# Mutations in a minibinder against an anti-sigma factor antagonist

The target was an anti-sigma factor antagonist from Phycisphaerae.

Target sequence: MNDRTPLKVTTSDHDGARVLHPQGEIGYQEAPEFRTFVRAAFDAKPRAVVVDLGGVAYMGTPGVATLVEGLQISKRVGIPLVVAAMNDRVRAIFEIARLHTVFKIAASVDEAVKP

Starting binder sequence: SSERERLMERAELLERLAEDLELIKRAYERGEYDEIFREVFERMSLDVYNELKKLKRALRRFGASEETIEEVERNKRKLREIYEFFRELRRRSQ

All structures and outcomes described here were predicted computationally, and none was tested by experiment.

## Polar contacts on both binder helices

Trial 1 introduced p.Asp20Ser and p.Asp47Tyr into the starting binder, the initial reference, and scored far below it. Binder Asp20, in helix 1, had hydrogen-bonded to target Tyr58 and rested against Pro62, while binder Asp47, in helix 2, had touched target Ile96 and formed a salt bridge with Arg98. The variant could not be placed reliably on the target, so its contacts were unknown.

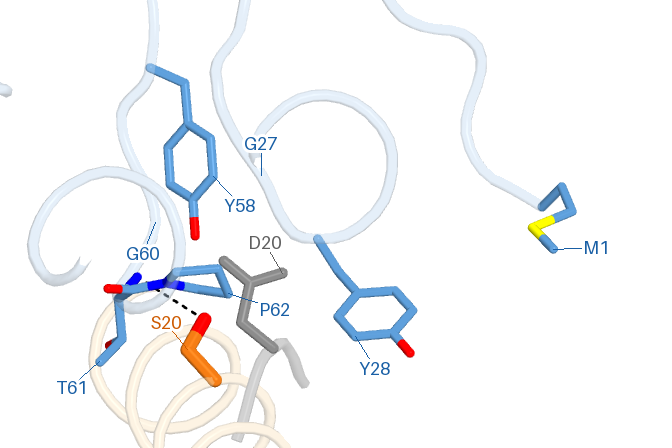
The p.Asp20Ser site near target Tyr28, Tyr58 and Pro62, with the old side chain in gray, the new one in orange and target residues in blue. Throughout, dashed lines are the polar contacts of just the one model drawn; only those that persist from model to model count as bonds in the text.

Trial 2 made p.Asp47Tyr alone, came out ahead in the prediction and became the reference. The tyrosine gave up the salt bridge but lay against target Ile96, Ala97 and Arg98, and several other packing contacts shifted. An aromatic ring probably suited this largely nonpolar patch better than a small carboxylate. The result also implicated p.Asp20Ser in trial 1, perhaps because serine was too short to reach target Tyr58.

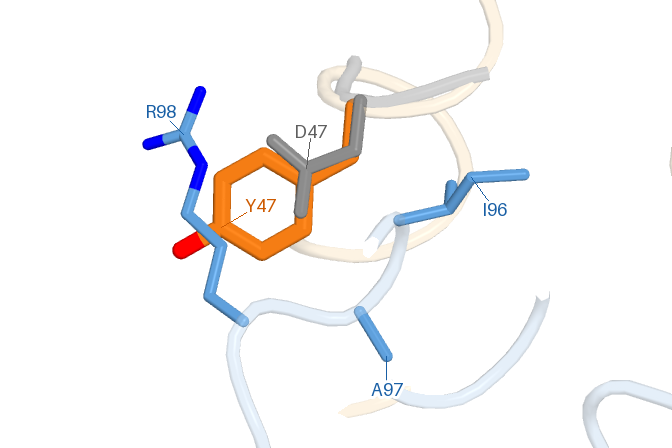
The p.Asp47Tyr site with target Ile96, Ala97 and Arg98.

Trial 3 combined p.Arg16Ser and p.Glu19Trp and was predicted to bind far worse than the reference. Binder Arg16 had formed a salt bridge with target Glu25 and both a backbone hydrogen bond and a packing contact with Tyr58, whereas binder Glu19 had no stable partner. Losing the arginine was a plausible cause, but the variant had no dependable bound arrangement and neither mutation was isolated.

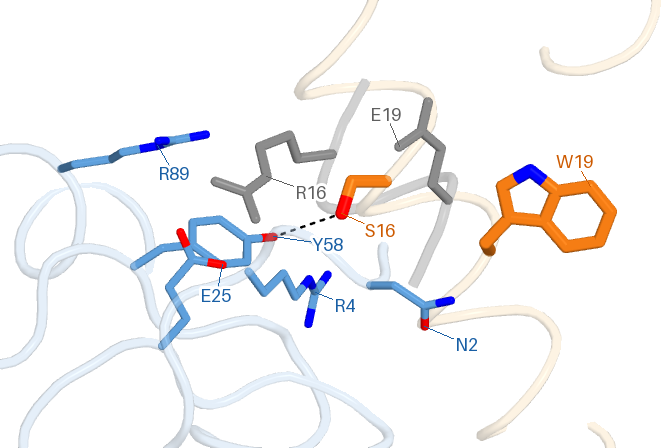
The p.Arg16Ser and p.Glu19Trp sites with target Arg4, Glu25, Tyr58 and Arg89.

## The edges of the interface

With p.Ala27Gly and p.Ile36Leu, trial 4 scored about level with the reference, which was retained. Glycine lost most of the contact that the alanine methyl group had made with target Tyr28, although binder Glu32 gained a hydrogen bond to that tyrosine. Leucine settled against target Glu69 and Gln72, which isoleucine had only grazed. These changes may have cancelled out, or each may have mattered little.

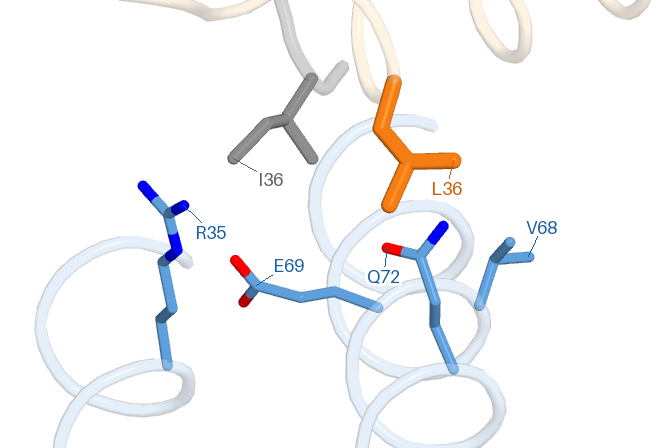
The p.Ile36Leu site with target Arg35, Val68, Glu69 and Gln72.

Trial 5, carrying p.Arg10Tyr and p.Arg16Glu, came out behind in the prediction. Binder Tyr10 kept the contact with target Ile96. Binder Glu16 still touched target Tyr58, but its salt bridge went to Arg89 in place of Glu25. Binder Glu12 lost its own bridge to Arg89, and binder Leu13 and Asp20 lost their packing against Tyr58. The charge reversal may thus have disturbed more than it gained, although the tyrosine could also have contributed.

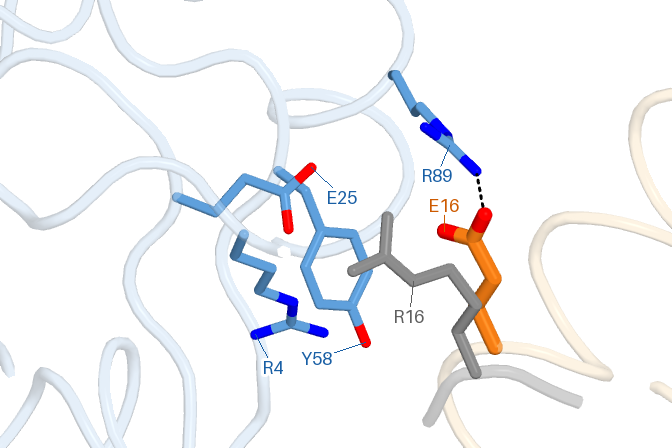
The p.Arg16Glu site with target Arg4, Glu25, Tyr58 and Arg89.

In trial 6, p.Glu19Ala left predicted binding essentially unchanged and was not kept. Neither side chain made a lasting contact with the target, suggesting that the glutamate was dispensable.

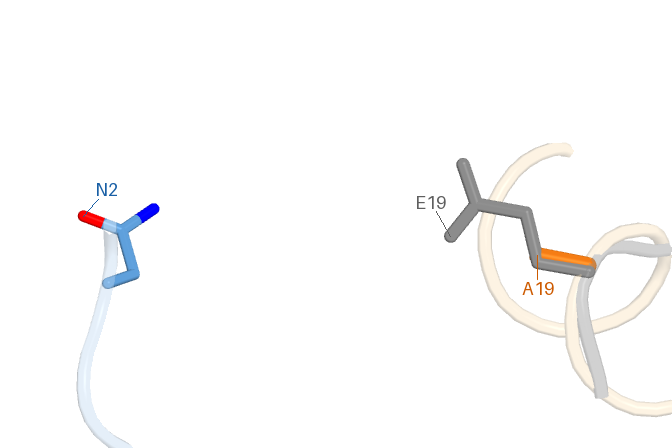
The p.Glu19Ala site with target Asn2.

Trial 7 paired p.Ile36Ala with p.Asn50Glu and scored above the reference, so both mutations were carried forward alongside Tyr47. Alanine removed the marginal contacts of binder Ile36 with target Arg35, Glu69 and Gln72, and binder position 50 had no stable partner before or after. The contacts did not explain the gain, and neither mutation could be credited separately.

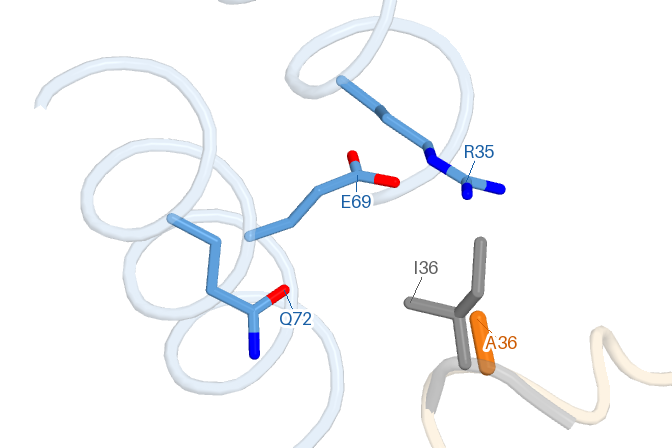
The p.Ile36Ala site with target Arg35, Glu69 and Gln72.

## Helix 2 and the region around the binder loop

Trial 8 introduced p.Tyr28Phe and p.Arg43Gly into the binder and came out far behind the new reference in the prediction. Neither position engaged the target steadily in either design, and a new hydrogen bond from binder Glu32 to the target's own Tyr28 did not account for the decline. The cause may have been internal, since glycine tends to destabilize helices and phenylalanine lacks the tyrosine hydroxyl.

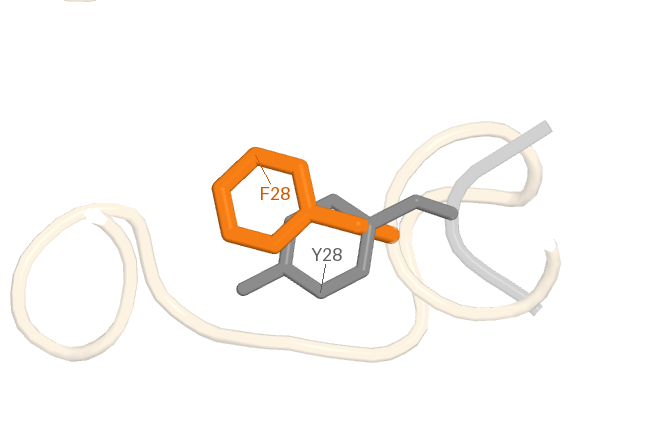
The binder's p.Tyr28Phe site, with no target residue close enough to be drawn.

For p.Tyr33Pro with p.Phe37Ile, in trial 9, the prediction was roughly a tie, and the reference stood. Binder Phe37 had lain across target Arg35, Ala65 and Glu69, whereas the smaller isoleucine met Val68 and Glu69. Binder position 33, in the loop, had no persistent target contact as either tyrosine or proline.

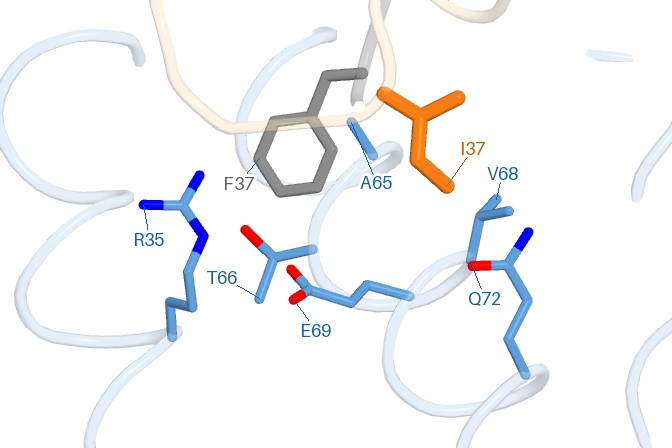
The p.Phe37Ile site with target Arg35, Ala65, Val68 and Glu69.

The single mutation of trial 10, p.Leu52Gly, scored far below the reference. Neither residue had a stable target partner, and binder Asp20 and Met44 even regained contacts with target Pro62 and Val64, respectively. The likelier explanation lay in the binder's fold, where replacing a helix-favoring hydrophobic residue with glycine could have loosened helix 2.

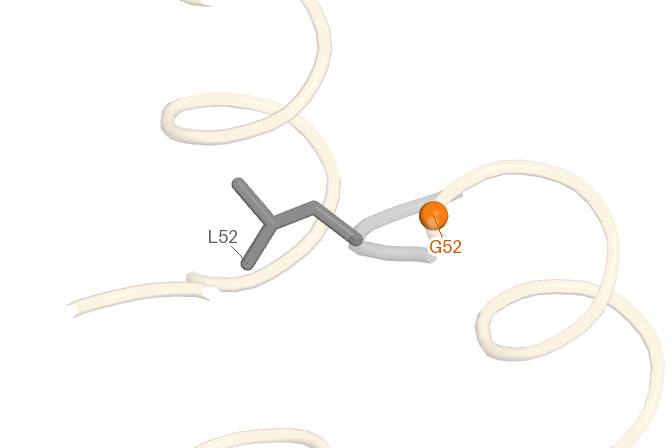
The p.Leu52Gly site, with no target residue near enough to appear.

Trial 11 brought p.Ala27Gly and p.Arg43Gly together and was predicted to bind much worse. Binder Ala27 had rested on target Tyr28, binder Arg43 had lacked a steady contact, and the variant's position on the target was uncertain. Because Gly27 had been tolerated in trial 4, suspicion fell on Gly43 or on the combined cost of adding a glycine to each of these helices.

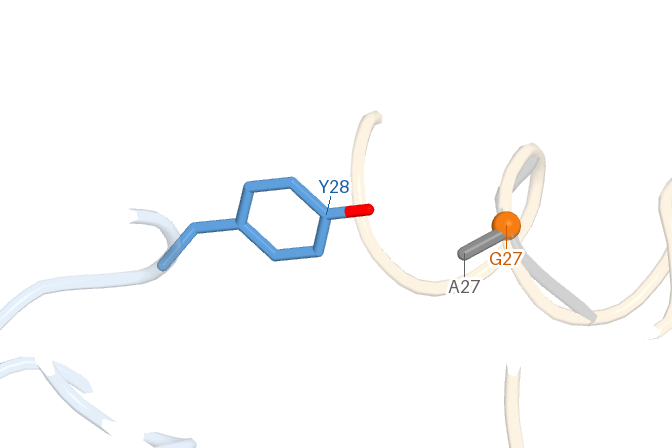
The p.Ala27Gly site with target Tyr28, shown with the variant laid onto the earlier design's pose.

## The helical faces and their flanking residues

In trial 12, p.Arg16Lys and p.Leu17Ile put the design far behind in the prediction. Lysine kept the positive charge and the contact with target Tyr58 but lost the salt bridge to Glu25. Binder residue 17 only brushed the target in either form. Elsewhere, binder Leu13 left target Tyr58 and Arg89 for Ile96, and binder Tyr47 lost its contact with Ile96. The shorter reach of lysine, the branching of isoleucine near the backbone, or both may have shifted the fit.

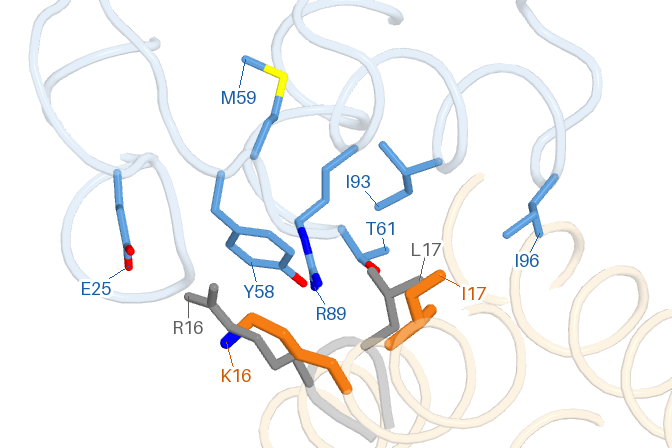
The p.Arg16Lys and p.Leu17Ile sites with target Glu25, Tyr58, Thr61, Arg89, Ile93 and Ile96.

Trial 13 joined p.Arg10Val to p.Phe37Ile and scored below the reference. Valine no longer reached target Ile96, and isoleucine kept target Ala65 and Glu69 but lost Arg35. Both smaller side chains gave up packing, so either could have been responsible.

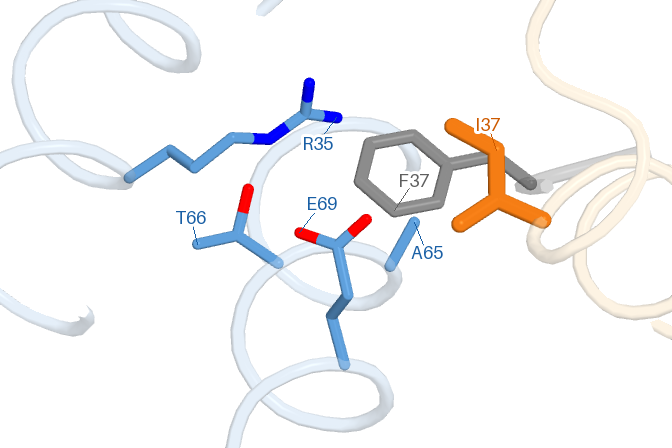
The p.Phe37Ile site with target Arg35, Ala65, Thr66 and Glu69.

On its own in trial 14, p.Arg43Gly gave a design predicted to bind worse. The position still had no stable target contact, but binder Asp34 lost its salt bridge to target Arg35, while binder Arg30 and Glu32 gained hydrogen bonds to target Tyr28. A more flexible helix 2 may have let the loop region move. The decline was smaller than in trials 8 and 11, suggesting that the accompanying mutations had added to the cost there.

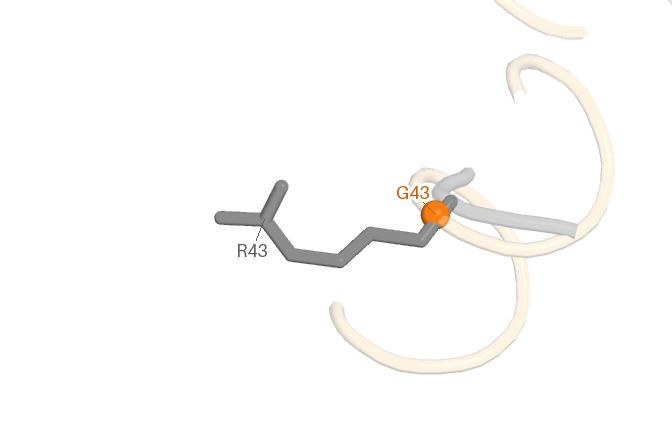
The p.Arg43Gly site, with no target residue within drawing range.

Trial 15 made p.Leu13Ala and p.Leu14Phe and scored far below the reference. Binder Leu13 had nestled among target Tyr58, Arg89 and Ile93, while binder Leu14 had only skimmed target Ile96. No reliable complex emerged for the variant. Alanine may have left a hydrophobic site unfilled, though crowding by the phenylalanine could not be excluded.

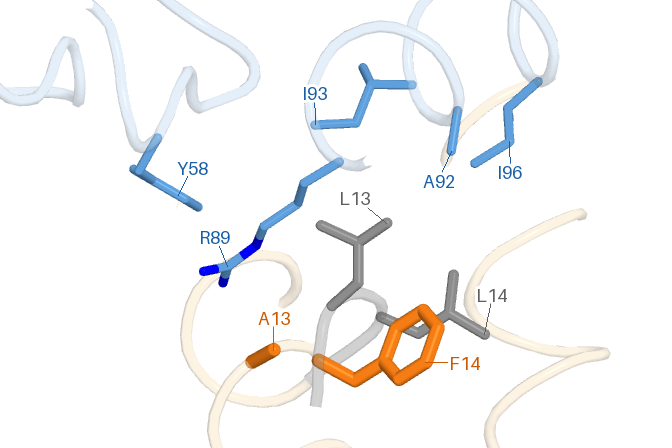
The p.Leu13Ala and p.Leu14Phe sites with target Tyr58, Arg89, Ala92, Ile93 and Ile96.

Trial 16 isolated p.Phe37Ile, which came out behind in the prediction. Isoleucine again touched target Ala65 and Glu69 without reaching Arg35, suggesting that the breadth of the aromatic ring mattered. This mutation could therefore have sufficed for the decline in trial 13. The tie in trial 9 implied that binder Pro33 had compensated for it, possibly by reshaping the loop.

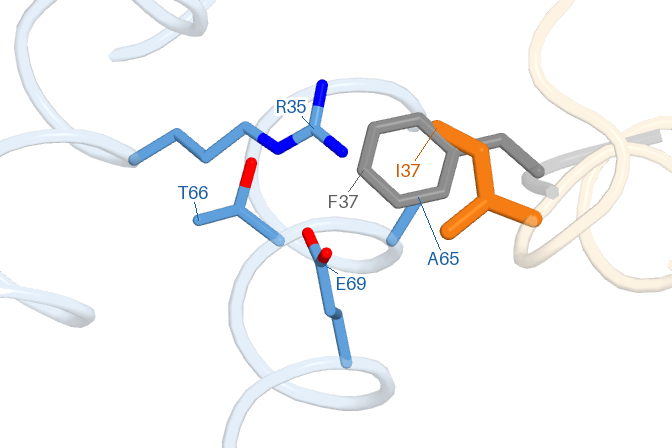
The p.Phe37Ile site beside target Arg35, Ala65, Thr66 and Glu69.

## The interface as a whole

The best design was that of trial 7, carrying p.Ile36Ala, p.Asp47Tyr and p.Asn50Glu. It scored above the starting binder, and its interface was predicted with confidence.

Final binder sequence: SSERERLMERAELLERLAEDLELIKRAYERGEYDEAFREVFERMSLYVYEELKKLKRALRRFGASEETIEEVERNKRKLREIYEFFRELRRRSQ

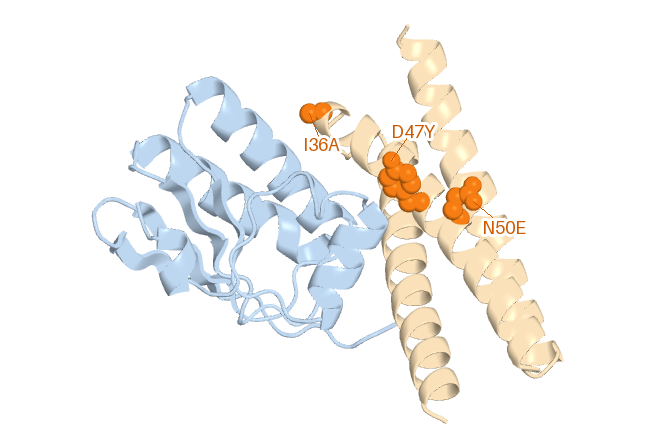
The final complex, with the target in pale blue, the binder in pale orange and the side chains changed by p.Ile36Ala, p.Asp47Tyr and p.Asn50Glu as orange spheres.

On helix 1, the predictions favored keeping the binder residues around target Tyr58: a hydrophobic Leu13, an Arg16 that also reached target Glu25, and a hydrogen-bonding Asp20. The evidence for each came from paired mutations. Binder Leu21, Leu23, Ile24 and Ala27 supplied nonpolar cover for target Tyr28, Thr61 and Pro62, although only Ala27 was varied.

On helix 2, they favored aromatic side chains at binder positions 37 and 47, with phenylalanine spanning target Arg35, Ala65 and Glu69 and tyrosine covering target Ile96, Ala97 and Arg98. Between them, binder Val40, Phe41 and Met44 formed a hydrophobic face that was never mutated. Binder Ala36 and Glu50 were favored as a pair.

The predictions argued against shortening the side chains around target Tyr58, swapping the ring at binder position 37 for isoleucine alone, and placing glycine at binder positions 43 or 52, even though neither of these helical sites made steady contact with the target.